Side-chain changes in a minibinder designed against a Streptomycetaceae DUF4242 protein

The target was a DUF4242 domain-containing protein from Streptomycetaceae, possibly a single domain of it.

Target sequence: MYLTKTTVDTPGAAPQSARELHRHLLCSRAGTDCLQHARIDVHEGFVVFNLYVQARDLLDAARVAEQLCCRTMAGAGTCPSWAVRSTEVGP

Starting minibinder, 75 residues: MSYEEHFRSMAINFLGLSPKEADDLLAKMKDPKVTRAEARRILSDLATKAAPNDPEMAKIYTLGPLDVWELMKAQ

Here is the predicted structure of the unmutated complex.
């Protein structure tokens, strides 16, 4: 299990609902149950995804977390200019 | 990373605690007299502060820290 923190820049986006992003995140999961828990914090100009994921190692955890975040942002469709700023793994 | 480290990180990132508040919570939650019902109440109150306008999200934010606390206590 790994704790990941992915920051996604959302320049020019209207305010987003953390609840709606969380719903899109759950809908964007692969069928592998790798995501155990999530918290999404919405800020002006960026979003933070805190994900508790099952993964083989640190690099795989970062890859899985970023893929989930990218699918969520694309599926939500509220910010066409979003981009992943960073992903941190562990405490 | 130990389950204590996971719990501390969840206290910060899921419950919105400062590092000092997370350390204090960890010490409190390690007390063997704390029951699951008490642990759930403590964590639910914190999750409510972290999501004050969304009770359903507060319930969801309680689940991760509670699960890790149970794993921590089972060690």

All structures and outcomes described here were computed, and no affinity was measured.

The first trial changed Asp67 to isoleucine (Asp67Ile) in the binder's fourth helix, and this was expected to hurt. Asp67 had formed a hydrogen bond with His37, on a strand of the target, which a hydrocarbon side chain cannot do. The variant could not be placed on the target with confidence, suggesting that the polar pairing mattered. The starting design remained the incumbent, the best design so far.

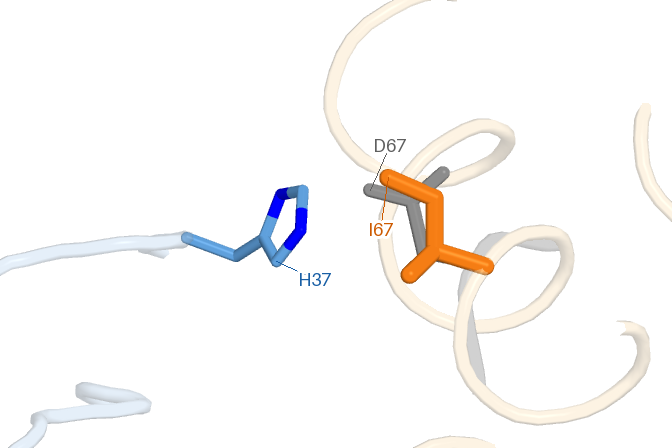
Asp67Ile is overlaid on the earlier pose near target His37, with the old side chain in gray, the new one in orange and target residues in blue. Throughout, dashed lines are the polar contacts of just the one model drawn; the discussion ignores those that don't recur across predictions.

The second trial combined Phe14Tyr and Leu63His, giving a variant less likely to bind, by the model. Phe14, in the first helix, had lain against target His37, Ala38, Arg39 and Asn50, with a backbone hydrogen bond to Arg39, while Leu63, in the fourth, only grazed His37. A snug site may have left no room for the tyrosine hydroxyl, but no reliable pose emerged and the two changes could not be separated. Both were dropped.

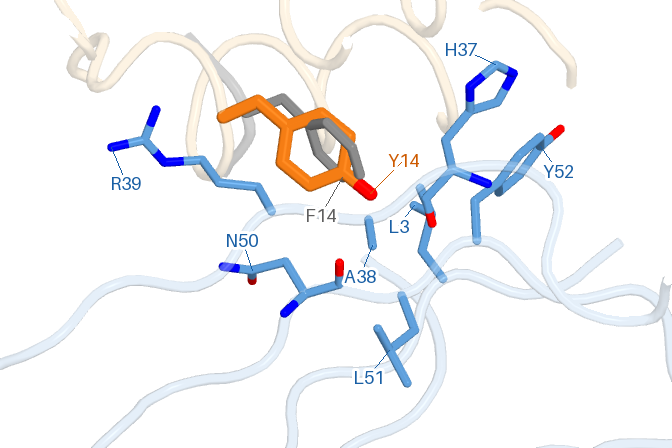
Phe14Tyr is overlaid on the earlier pose among target residues including His37, Ala38, Arg39 and Asn50.

Ala51Thr and Leu71Lys, in the third trial, were expected to help greatly. Neither original residue had a persistent contact with the target, and Lys71, in the fourth helix, acquired none. Thr51, in a loop, formed a hydrogen bond with target Arg39, a natural partner for a hydroxyl. Elsewhere, binder Tyr61 gained a hydrogen bond to the backbone of target Ile40, and target Leu3 now touched binder Asn13 and no longer Met10. The threonine offered the more direct explanation, although it was not tested alone. This variant became the incumbent.

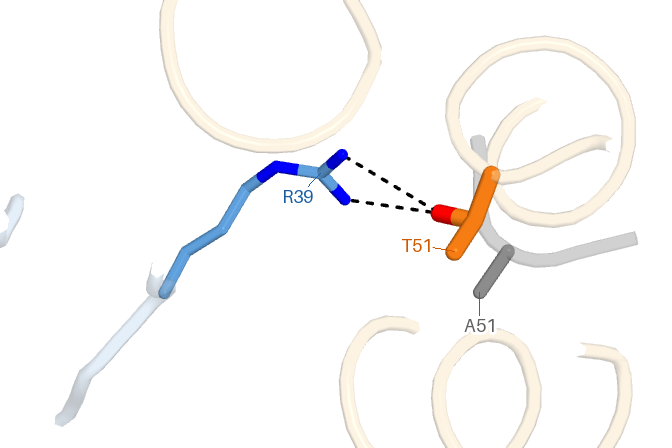
Ala51Thr is shown with target Arg39.

In the fourth trial, Met10His with Thr51Trp made binding much less likely, by the model. Met10, in the first helix, had rested against target His37 and Tyr52, and histidine is more polar and less pliable. Tryptophan replaced the small hydroxyl-bearing residue beside target Arg39 with a bulky ring system. Either change could have caused the loss of a dependable pose, and neither was kept.

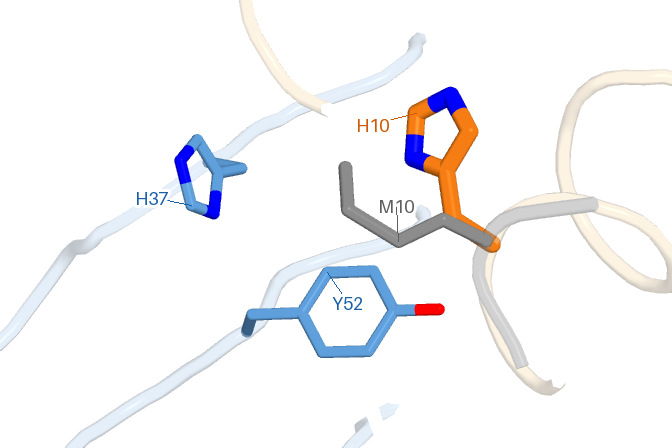
Met10His is overlaid on the earlier pose beside target His37 and Tyr52.

The fifth trial paired His6Gln with Tyr61Asp and was expected to hurt badly. His6, in the first helix, had packed against target Met1 and Tyr52. Tyr61, in the fourth, had covered target Ala38 and Arg39 while bonding to the Ile40 backbone. Both changes removed rings from the interface, and the resulting placement was uncertain. The incumbent stood.

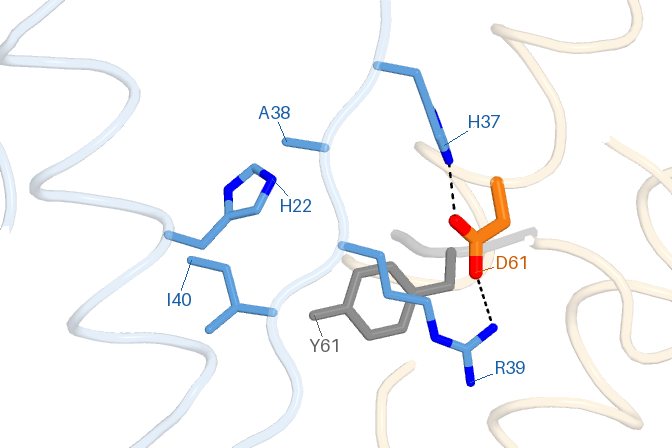
Tyr61Asp is shown near target His22, His37, Ala38, Arg39 and Ile40.

Tyr61Ser, alone in the sixth trial, left the binder far less likely to bind, by the model, and was discarded. Serine retains a hydroxyl but lacks the reach of tyrosine and the flat face that can lie against an arginine. No convincing complex was obtained, which suggested that a hydroxyl was insufficient without the ring.

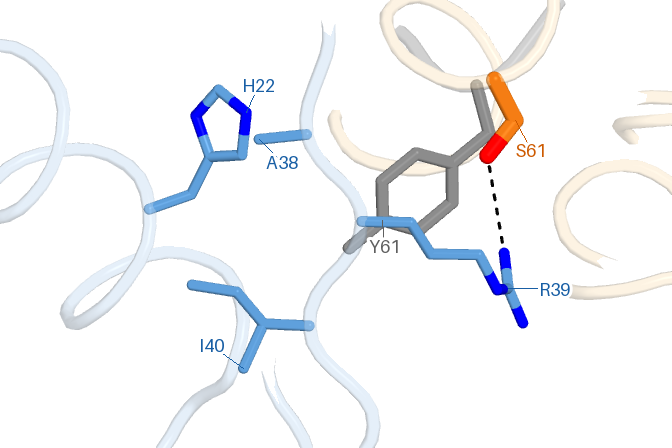
Tyr61Ser is shown near target His22, Ala38, Arg39 and Ile40.

The seventh trial introduced His6Leu and Thr51Tyr, which together were expected to do considerable harm. Leucine removed the ring beside target Met1 and Tyr52, and tyrosine, like tryptophan before it, put a large aromatic group where threonine had bonded to target Arg39. Crowding at position 51 would fit both results, but each involved a second change and neither gave a trustworthy pose. The pair was rejected.

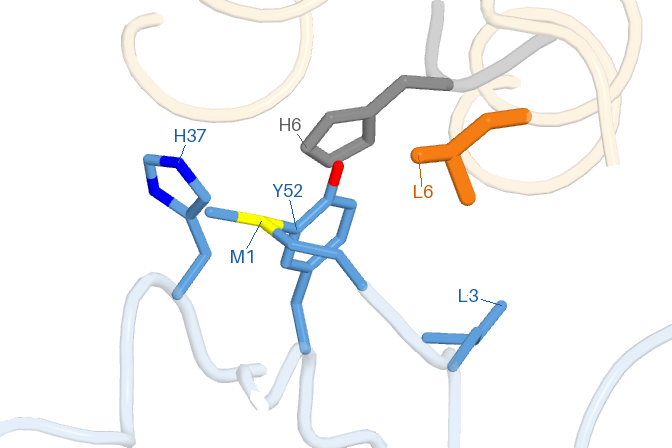
His6Leu is shown with target Met1, Leu3, His37 and Tyr52.

For the eighth trial, Met1Val accompanied Phe14Tyr, and binding became much less likely, by the model. The binder's Met1 had touched Pro91, in the target's terminal loop, and Phe14 had packed along target His37 to Arg39. The variant had no well-defined placement and was dropped. Tyr14 had now appeared in two unfavorable pairs, which cast suspicion on it without clearing the shorter valine.

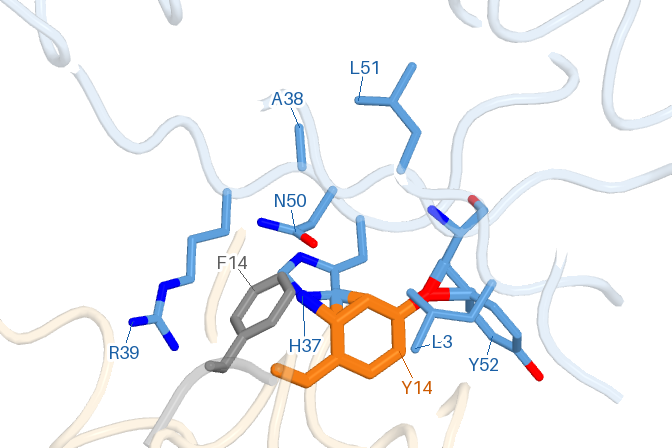
Phe14Tyr is shown among target residues including His37, Ala38, Arg39 and Asn50.

Phe14Ile and Tyr61Met made up the ninth trial and were expected to hurt severely. The new side chains were hydrophobic, but they replaced the aromatic rings that had packed against target Ala38 and Arg39, and methionine could not reproduce the tyrosine's bond to Ile40. With the pose unresolved, it seemed that hydrophobicity alone could not substitute at one or both positions. Neither change was retained.

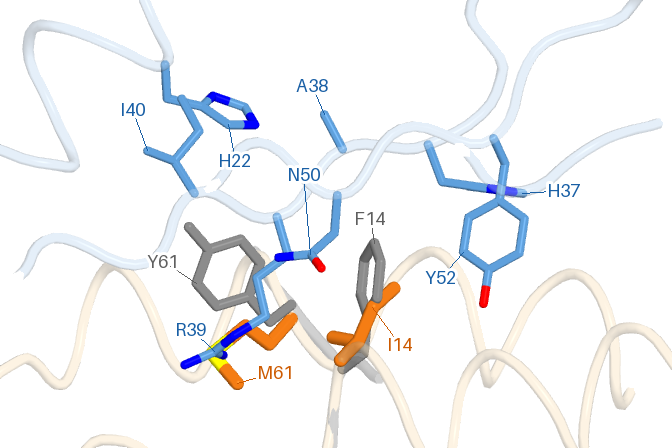
Phe14Ile and Tyr61Met are overlaid on the earlier pose near target residues including His37, Ala38, Arg39 and Ile40.

The tenth trial tested Tyr61Asp by itself, and the variant was far less likely to bind, by the model. Although a carboxylate might in principle pair with target Arg39, it apparently could not replace the ring's packing, and no credible pose was found. The change was discarded. Because it was sufficient for a large predicted loss, the fifth trial revealed little about His6Gln.

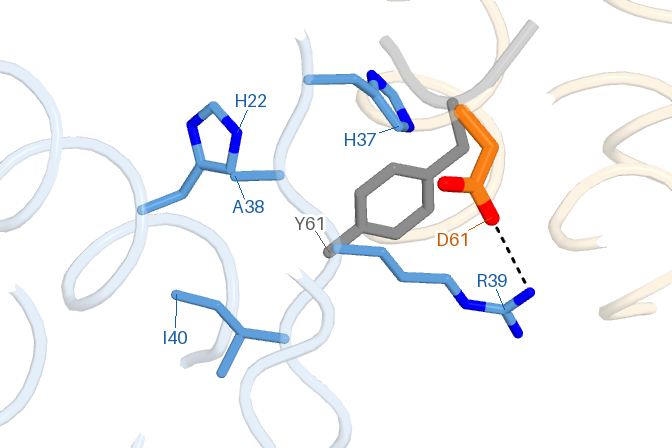
Tyr61Asp is shown with target His22, His37, Ala38, Arg39 and Ile40.

Glu56Leu, the eleventh trial, was expected to hurt a great deal. Glu56, in the fourth helix, lay against Arg19 on a helix of the target and had formed a salt bridge with it in the starting design. Leucine removed the negative charge beside this arginine, a plausible reason why the variant could not be positioned reliably. The incumbent was retained.

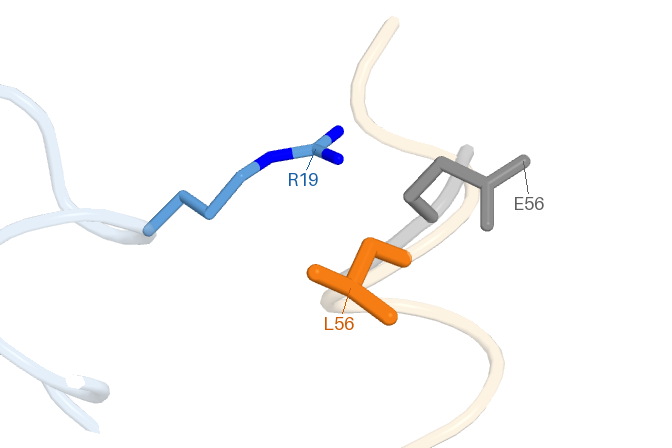
Glu56Leu is overlaid on the earlier pose beside target Arg19.

The twelfth trial, Asn13Asp with Ala50Gly, yielded a design more likely to bind, by the model. In the first helix, Asn13 had touched target Leu3 and hydrogen bonded to Lys5; Asp13 formed a salt bridge with that lysine and packed against target Asn50. In the third helix, Gly50 preserved the alanine's backbone bond to target Arg39. Binder Gly64 also gained a backbone bond to target His37, while Tyr61 lost its bond to Ile40, which therefore appeared dispensable. The new charge pair was a plausible cause, though it was not isolated, and both changes entered the incumbent.

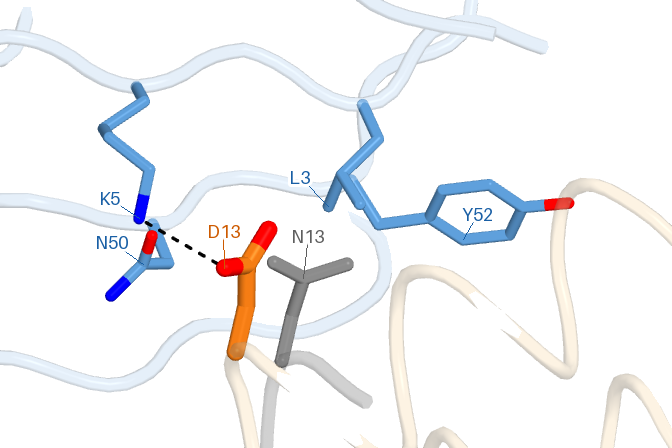
Asn13Asp is shown with target Leu3, Lys5, Asn50 and Tyr52.

In the thirteenth trial, Glu56Tyr and Tyr61Glu were expected to hurt markedly. This exchange preserved the binder's composition but removed both the salt bridge to target Arg19 and the ring against target Arg39. It produced no secure pose and was rejected. In keeping with the earlier single changes, the two arginines seemed to favor different partners at these positions, an acid for Arg19 and a ring for Arg39.

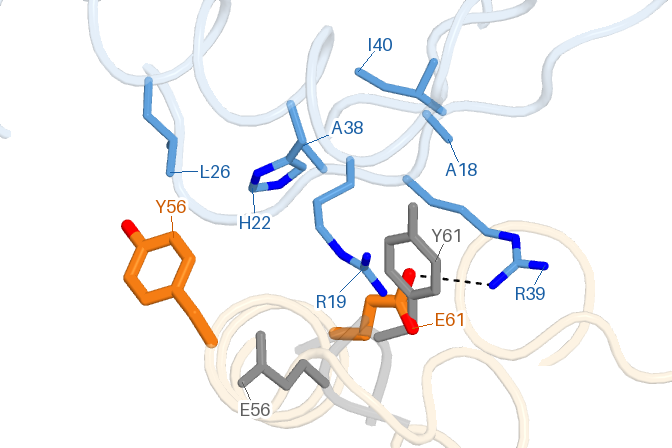
Tyr61Glu and Glu56Tyr are shown near target residues including Arg19, His22, Arg39 and Ile40.

His6Tyr and Met57Leu followed in the fourteenth trial and made binding less likely, by the model. Tyr6 packed against target Leu3 and Tyr52 and bonded to the backbone of target Met1, but gave up the hydrogen bond that His6 had made to Tyr52. Leu57, in the fourth helix, kept the methionine's contacts with target Arg19 and His22 and added Ala18. Binder Ile60 reached target His22 and Tyr61 regained its Ile40 bond, whereas Met10 lost contact with target His37. The losses may have outweighed the gains, but the contacts offered no clear explanation. The incumbent was unchanged.

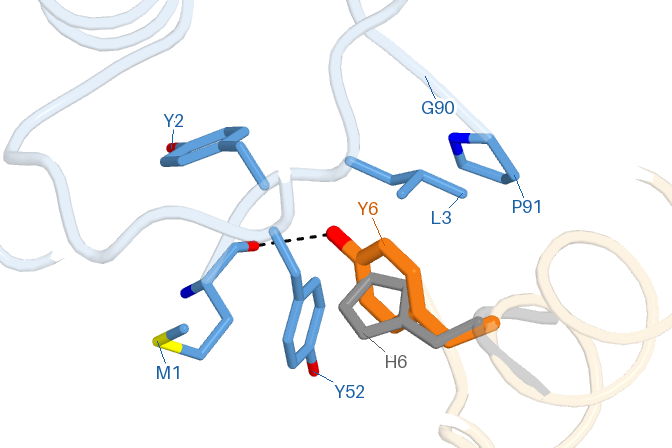
His6Tyr is shown among target residues including Met1, Leu3 and Tyr52.

The fifteenth trial was Val68Tyr, a change in the fourth helix expected to hurt substantially. Both side chains packed against target Tyr52, but the surrounding interface shifted. Binder His6 lost its packing on target Met1, Asp13 moved from target Asn50 to Leu3, and Gly64 lost its backbone bond to target His37, although Tyr61 recovered the Ile40 bond. The larger ring may have pushed the binder out of its seat, and valine was kept.

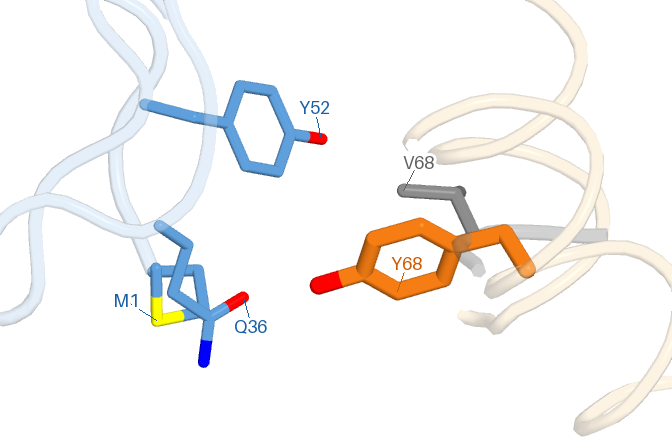
Val68Tyr is shown with target Met1, Gln36 and Tyr52.

Gly16Lys, in the sixteenth trial, was expected to help. Gly16, in the loop after the first helix, had made no lasting contact, whereas Lys16 lay along target Arg39 and formed a salt bridge with target Asp41. This brought the lysine close to the arginine's like charge, but the salt bridge and packing apparently outweighed any repulsion. The change was kept.

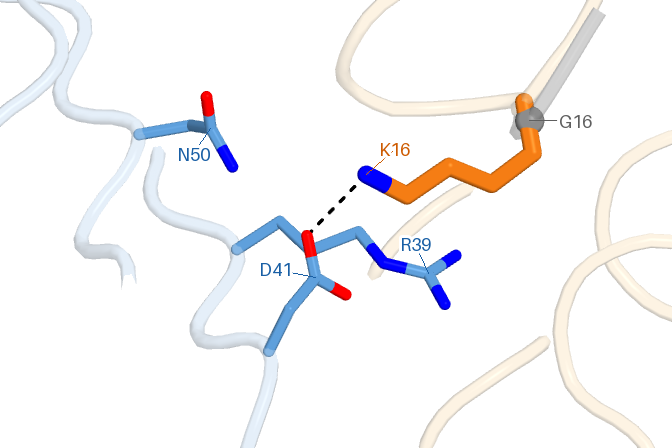
Gly16Lys is shown with target Arg39, Asp41 and Asn50.

That incumbent was the best design overall. It carried Asn13Asp, Gly16Lys, Ala50Gly, Ala51Thr and Leu71Lys, had a confidently predicted interface, and was far more likely to bind than the starting design, by the model.

Final sequence: MSYEEHFRSMAIDFLKLSPKEADDLLAKMKDPKVTRAEARRILSDLATKGTPNDPEMAKIYTLGPLDVWEKMKAQ

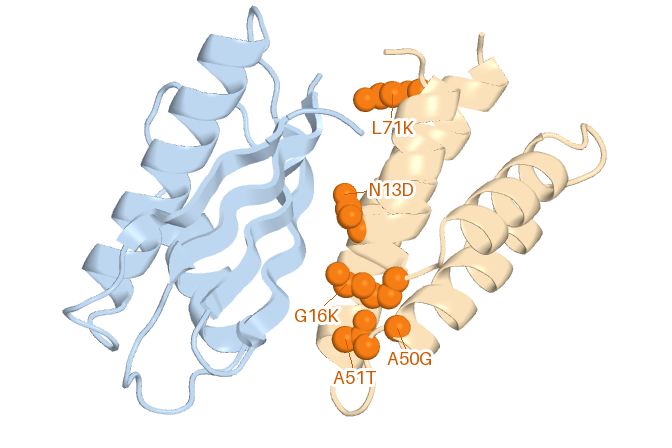
The whole final complex is shown with the target in pale blue, the binder in pale orange and side chains that differ from the start as orange spheres.

Taken together, the predictions favored a binder that surrounded target Arg39 with the rings of Phe14 and Tyr61, a small hydrogen-bonding residue at 51 and the backbone of residue 50. They also favored complementary polar groups: Asp13 for target Lys5, Lys16 for Asp41, Asp67 for His37 and an acid near Arg19. Glu56 supplied that acid earlier, although Asp54 made the salt bridge in the final complex. Around target Tyr52, the preferred design retained His6, Met10 and a compact Val68, while Met57 packed against target Arg19 and His22.

The changes most clearly disfavored were shortening Tyr61 to serine or aspartate, replacing Glu56 or Asp67 with hydrophobic residues, and enlarging Val68 to tyrosine. Substitutions at 6, 10 and 14, and large rings at 51, also fared poorly in the predictions, but were tested only in pairs and warranted less certain conclusions.